The surface this binder covers is a patch of tyrosines mixed with acidic side chains, spread over loops, strands and a short helix. It belongs to a carboxypeptidase regulatory-like domain-containing protein from Oceanospirillaceae, and the sequence here may be just one domain of it.

Target sequence: MIKATTFGVVTALALLSGKALAHYPTLDCYQETGKLHCVAGFSDGSPAYDETVEVRSYYDDVLHSITTDANGEFQIPMPEGEFYVIFDPGHESPAEFDYAEL

Starting minibinder, 65 residues: NELLQEERELERILAEIQQELQEVEQSGEDAEPVRKRVQRTERKLRATRIKIIRQFLEQIFGIFQ

Computed backbone of the complex, before any changes:
Amino acid sequence: MIKATTFGVVTALALLSGKALAHYPTLDCYQETGKLHCVAGFSDGSPAYDETVEVRSYYDDVLHSITTDANGEFQIPMPEGEFYVIFDPGHESPAEFDYAEL
Amino acid sequence: NELLQEERELERILAEIQQELQEVEQSGEDAEPVRKRVQRTERKLRATRIKIIRQFLEQIFGIFQ
Repeated sequence: MIKATTFGVVTALALLSGKALAHYPTLDCYQETGKLHCVAGFSDGSPAYDETVEVRSYYDDVLHSITTDANGEFQIPMPEGEFYVIFDPGHESPAEFDYAEL
Repeated sequence: NELLQEERELERILAEIQQELQEVEQSGEDAEPVRKRVQRTERKLRATRIKIIRQFLEQIFGIFQ
């Protein structure tokens, strides 16, 4: 009885707040005259301000650890070889961008 | 095509390493070194597939331009 009532209420609230539950990190990168430029954000379009983004080797070594600016952006000299960029603010699946996407 | 040959080679290597991982996990030994090799190979394969898709798209859109 009580569990069935609670389940119905929770299900209805989840349906009404579906946009809030779809909040996830985003990461988009491009190359710019020998530099790697990345924009970290969230699915609602807000910037990932003052967040840590990592550039890692394919062995998961952290090559660079960068704090994003007010627009969720950073720029570094283009890393050599194979790498990926990861934005993991916690609580959600991280966003990744592989060098082959450039 | 060199990218297609690389893809097939990585698929073969991945299958071998995944079988090794399954054997190590079943034996109870520390599987972390093998698991890291699987993850690295999966990343290389994904990157190769991205390059293949981009090459294909460039050929298609280049033909129509």

The binder meets the target with its second helix. Binder R40, R43 and K44 lie around target Y58, while binder I50, K51 and R54 face the target's Y99 to L102 stretch. All structures and binding effects here are computed predictions, so experiments could show something different.

The first mutant, R54->V, leaves the binder's predicted hold on the target far looser than at the start. The arginine hydrogen-bonds to the backbone of target A100, E101 and L102. Valine's short side chain has no donor to offer, which may be why the mutant cannot be placed reliably on the target. The starting design remains the current lead.

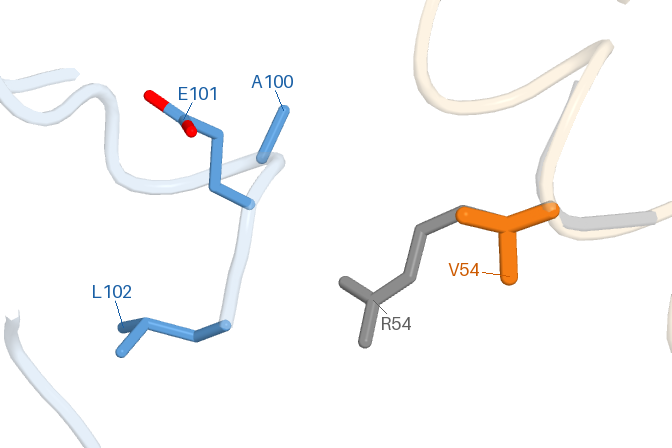
R54->V overlaid on the earlier pose near target A100, E101 and L102, with the old side chain gray, the new one orange and target residues blue. Each close-up shows one of several predicted models, with close polar atoms joined by dashes; a bond that most other predictions lack is treated as absent in the text.

Were the binder to take on A47->K, the expected result would be a large loss of binding. This alanine sits midway along the binding face, just grazing target Y58, D98, Y99 and A100. With lysine, no dependable binding mode emerges. Despite the nearby acid, there is probably too little room for a long side chain.

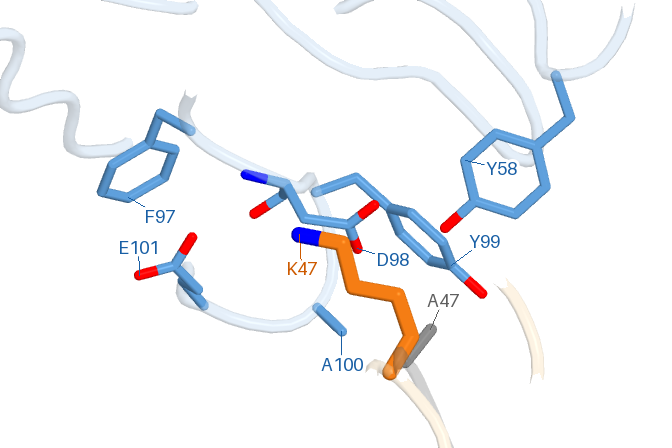
A47->K overlaid on the earlier pose, with target Y58 and F97 through E101.

K44->I, compared with the current lead, produces much looser modelled binding. The lysine rests against target Y58 and forms a salt bridge with target E82. Isoleucine keeps some hydrocarbon but gives up both reach and charge, a plausible reason why the binder's position becomes uncertain.

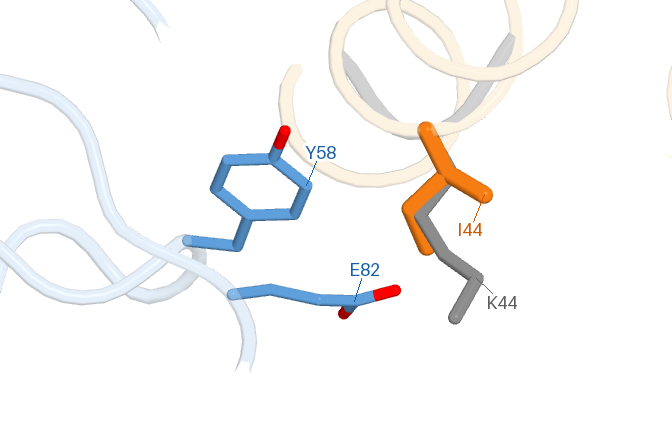
K44->I overlaid on the earlier pose, with target Y58 and E82.

Introducing R54->I sharply lowers the binder's predicted affinity. Isoleucine is larger than valine but no more able to replace arginine's hydrogen bonds to the target backbone, and again no convincing complex forms. A little more hydrophobic bulk does not seem to compensate.

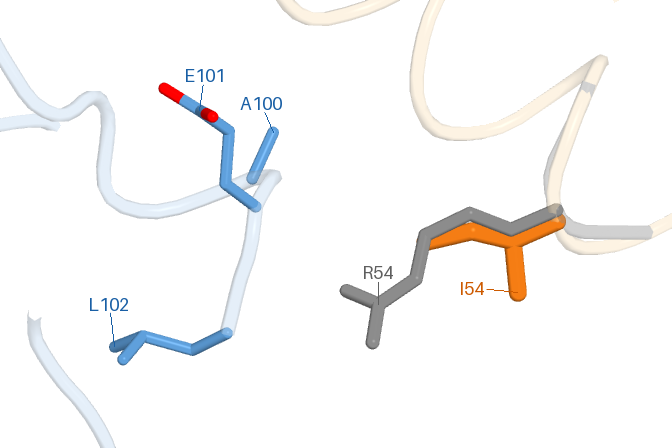
R54->I overlaid on the earlier pose, with target A100, E101 and L102.

R43->S leaves the computed grip far looser than the current lead's. The arginine does two jobs, lying against target Y58 and Y84 while pairing its charge with target E96. Serine is neutral and probably too short for either, and the mutant has no trustworthy placement.

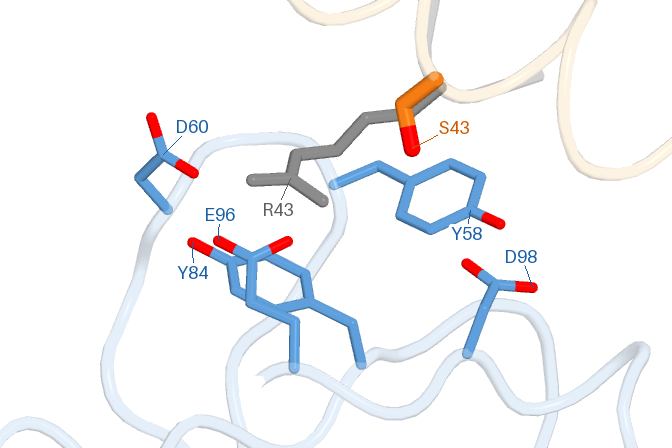
R43->S overlaid on the earlier pose, with target Y58, D60, Y84, E96 and D98.

If the binder took on K36->G and R43->N together, the predicted result would be a heavy loss of binding. Binder K36 has no consistent partner at this stage, but glycine can destabilize a helix. Asparagine lacks the length and charge that R43 brings to target Y58, Y84 and E96. The complex is too uncertain to read, and either substitution could contribute.

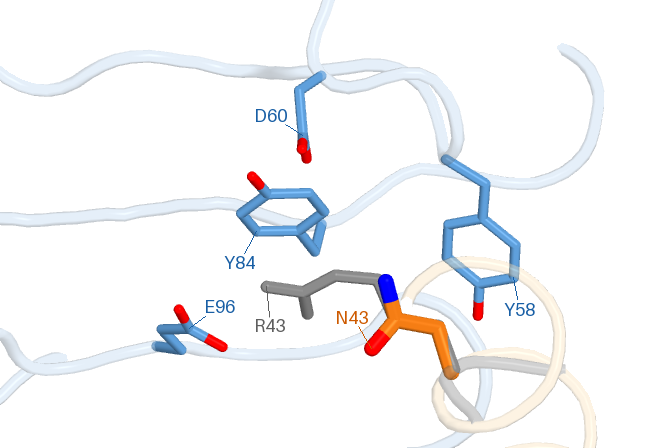
R43->N overlaid on the earlier pose, with target Y58, D60, Y84 and E96.

Set against the current lead, R54->Q produces far looser predicted binding. Glutamine can donate hydrogen bonds, so in principle it could take over arginine's contacts with the target backbone, yet the binder finds no clear seat. Polarity alone appears insufficient, which points to charge, reach or both.

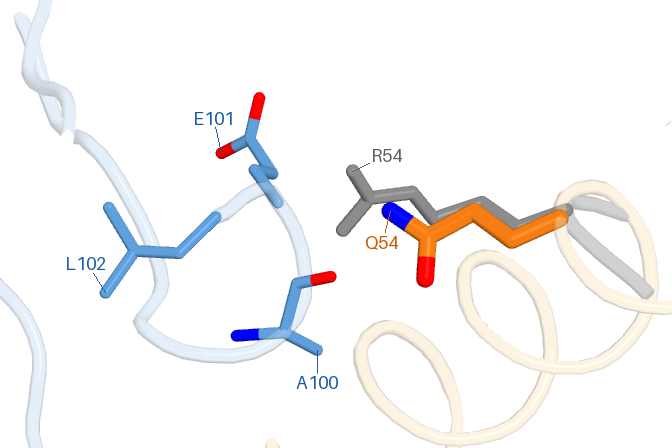
R54->Q overlaid on the earlier pose, with target A100, E101 and L102.

Putting R54->L into the binder greatly lowers its computed affinity. Leucine cannot make arginine's hydrogen bonds to target A100, E101 and L102, and the binding mode is again unresolved. Since leucine suits a helix better than valine or isoleucine does, poor helix formation is unlikely to be the common problem. The missing charged donor is the likelier cause.

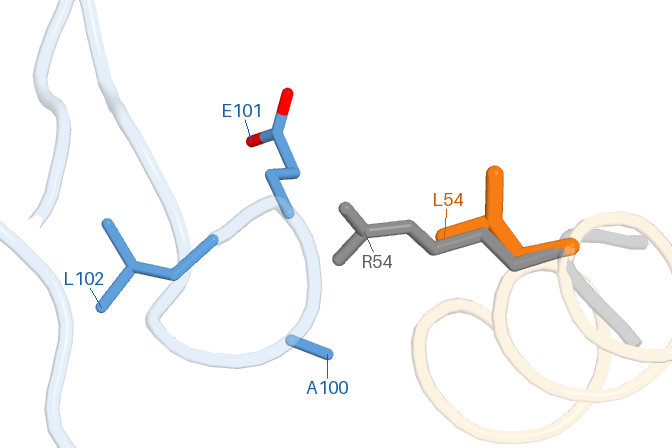
R54->L overlaid on the earlier pose, with target A100, E101 and L102.

R54->K leaves the binder's expected hold on the target tighter than the current lead's. Lysine keeps the hydrogen bonds to the backbone of target A100 and L102 and drops the one to E101. Carbonyls exposed at the end of a helix generally welcome a positive charge, which may explain why both arginine and lysine fit, though the contacts do not show why lysine does better. This mutant becomes the current lead.

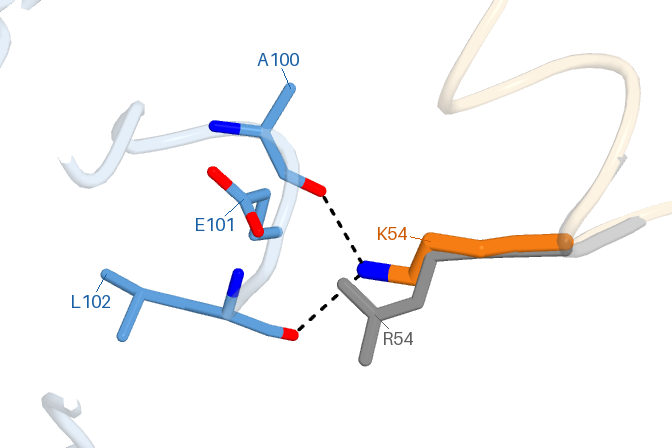
R54->K beside target A100, E101 and L102.

Were the new lead to take on K54->H, the modelled result would be a large loss of binding. In place of lysine's bonds to the backbone of target A100 and L102, there is no reliable interface to inspect. Histidine is shorter, stiffer and mostly uncharged at neutral pH, consistent with a need for a long cation here. K54 stays.

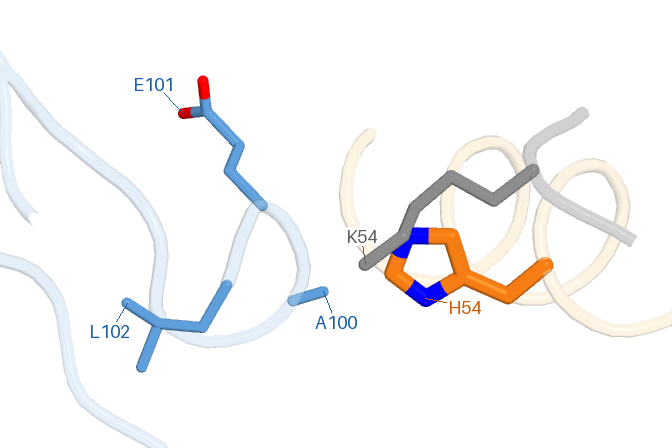
K54->H with target A100, E101 and L102.

R40->Y, compared with the current lead, produces much tighter predicted binding. The arginine lies against target Y58 and Y59 and hydrogen-bonds to Y59. Tyrosine keeps both neighbors and does without that hydrogen bond. A broad, rigid ring may fit these two aromatic residues better, and it has less flexibility to lose on binding, although the contacts alone do not account for the size of the gain. The current lead now carries Y40 and K54.

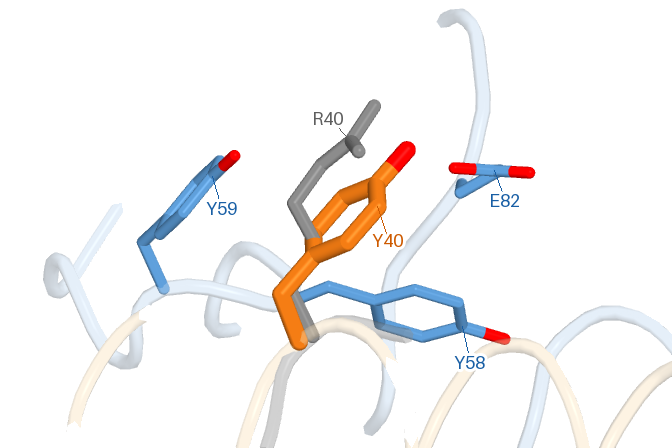
R40->Y with target Y58, Y59 and E82.

Introducing R37->E and Q39->R together raises the binder's computed affinity. Binder R37 has no lasting contact with the target, whereas the glutamate leans on target Y59 and hydrogen-bonds to it. Binder Q39 only brushes target Y58, Y59 and D60, whereas the arginine forms a salt bridge with D60. Both substitutions add plausible interactions with the same loop, so the credit cannot be assigned to either alone. Both join Y40 and K54 in the current lead.

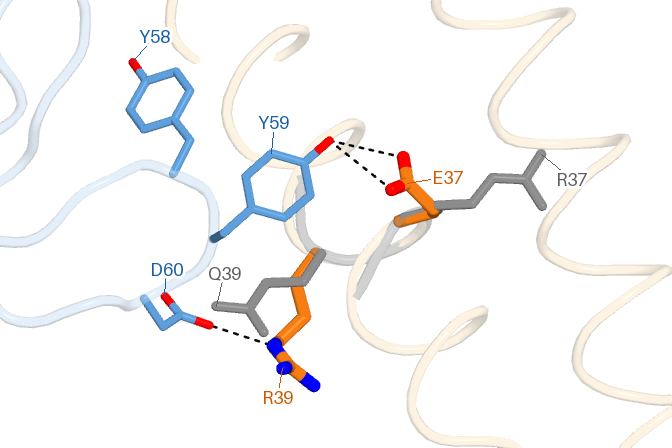
Q39->R and R37->E beside target Y58, Y59 and D60.

R43->Y leaves the predicted hold about as it was. In the current lead, this arginine touches target Y58 and Y84 and forms salt bridges with both D60 and E96. Tyrosine gives up the bridges but sits against target Y58, D60 and Y84, hydrogen-bonding to the last two. Elsewhere, binder R46 gains a salt bridge with target D98, while binder A47 loses its contact with target Y58. These changes may roughly cancel. Taken with the serine and asparagine mutants, this suggests that size and polar contacts matter more at position 43 than charge as such. The current lead keeps R43.

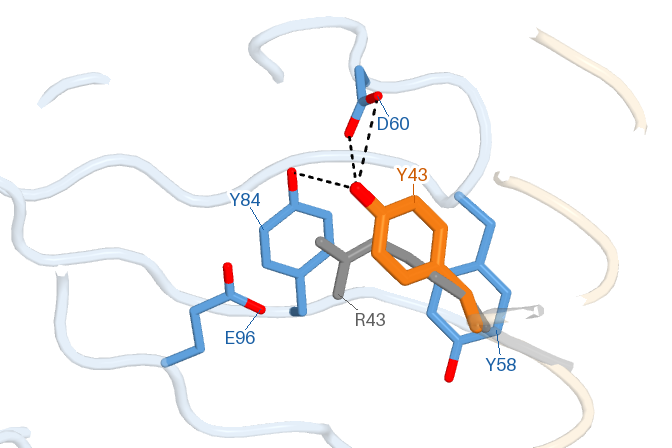
R43->Y among target Y58, D60, Y84 and E96.

If the binder took on I50->N and K51->G, the expected result would be a severe loss of binding. The isoleucine covers target A100 and E101, and the lysine lies along target Y99 and A100 with a hydrogen bond to Y99. Neither replacement keeps a consistent contact. Further along the helix, binder Y40 gains a hydrogen bond to target E82, but R43 loses its bridge to target D60, K44 its packing against target E82, and A47 its contact with target Y58. Stripping this end of the interface may shift the whole helix, and glycine may also weaken it. Neither substitution is kept.

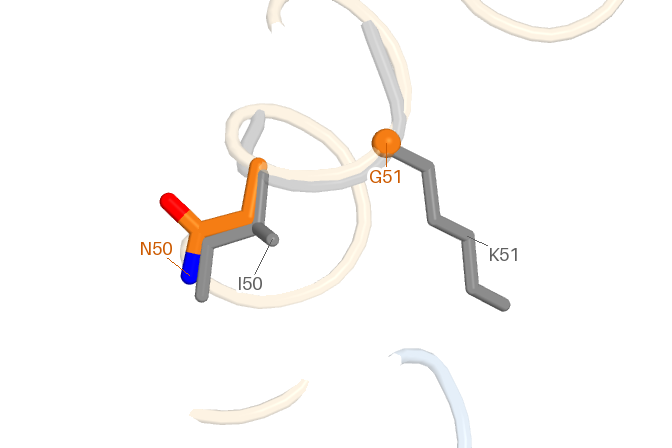
I50->N and K51->G, with the old binder overlaid on the new pose and no target residue near enough to draw.

The pair I50->R and K51->T, set against the current lead, produces far looser modelled binding. Arginine stays against target E101 and adds a salt bridge to it, but lacks isoleucine's contact with A100. Threonine only skims target A100 and loses lysine's hold on Y99. Binder Y40 again gains a hydrogen bond to target E82, while K44 stops packing against that residue, A47 leaves target Y58, and K54 loses its bond to the backbone of target A100. A new charge pair apparently cannot make up for the lost fit, though the effects of the two substitutions cannot be separated. I50 and K51 stay.

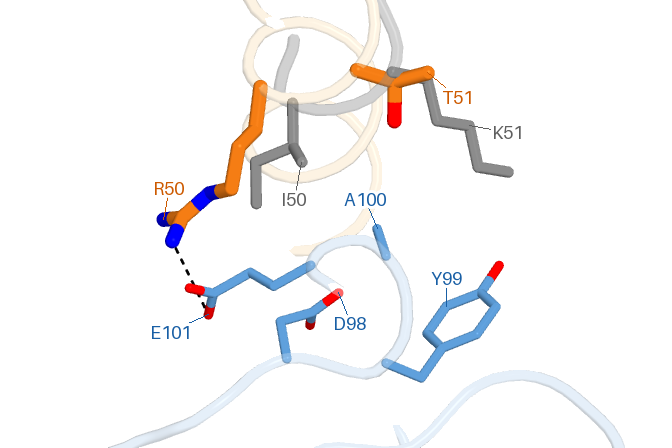
I50->R and K51->T with target D98, Y99, A100 and E101.

Introducing Y40->I lowers the binder's predicted affinity. Tyrosine spans target Y58 and Y59, while isoleucine reaches only Y59. Binder K36 picks up a hydrogen bond to the backbone of target Y59, but binder E37 loses its contacts with that residue, and R43 loses its bridge to target D60. Hydrophobic character alone seems not to replace the ring, which may also help keep neighboring side chains in position. Y40 stays.

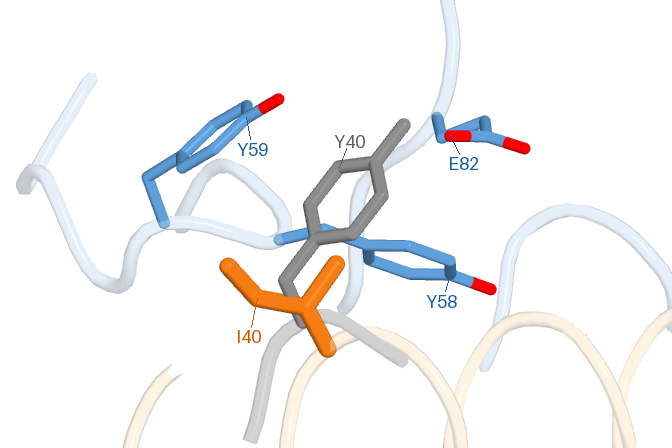
Y40->I with target Y58, Y59 and E82.

The best design overall is the mutant carrying R37->E, Q39->R, R40->Y and R54->K. It is predicted to bind far better than the starting design, and its interface is modelled with confidence.

Final sequence: NELLQEERELERILAEIQQELQEVEQSGEDAEPVRKEVRYTERKLRATRIKIIKQFLEQIFGIFQ

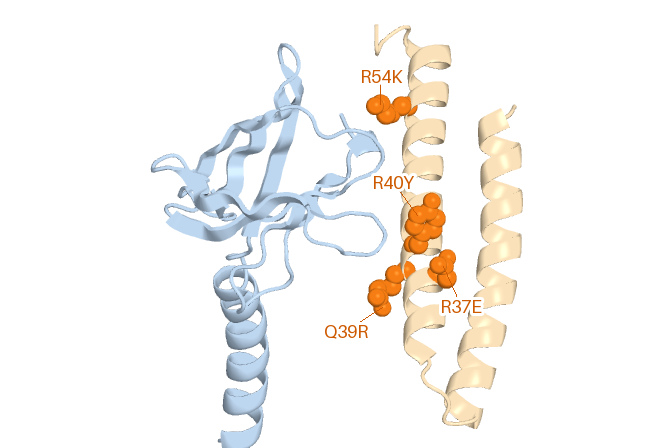
The whole final complex, with the target pale blue, the binder pale orange and the side chains that differ from the start shown as orange spheres.

For this target, the predictions favor a helix that holds both the Y58 to D60 loop and the Y99 to L102 stretch. At the loop end, they favor an aromatic ring at binder position 40, lying across target Y58 and Y59, over arginine or isoleucine. Binder E37 and R39, tested only as a pair, extend that grip to target Y59 and D60. Position 43 does well with a large side chain that can both pack and make polar contacts, either arginine or tyrosine. Position 44 favors lysine, which reaches target E82, over isoleucine, and position 47 seems best kept small.

At the other end, the predictions favor keeping binder I50 and K51 together against the target's short helix, with a long, positively charged donor at position 54 for the target backbone, lysine ahead of arginine. The things to avoid are hydrophobic or neutral polar residues at 54, short side chains at 43, a long one at 47, and giving up the close fit at 50 and 51 even when a salt bridge comes in exchange.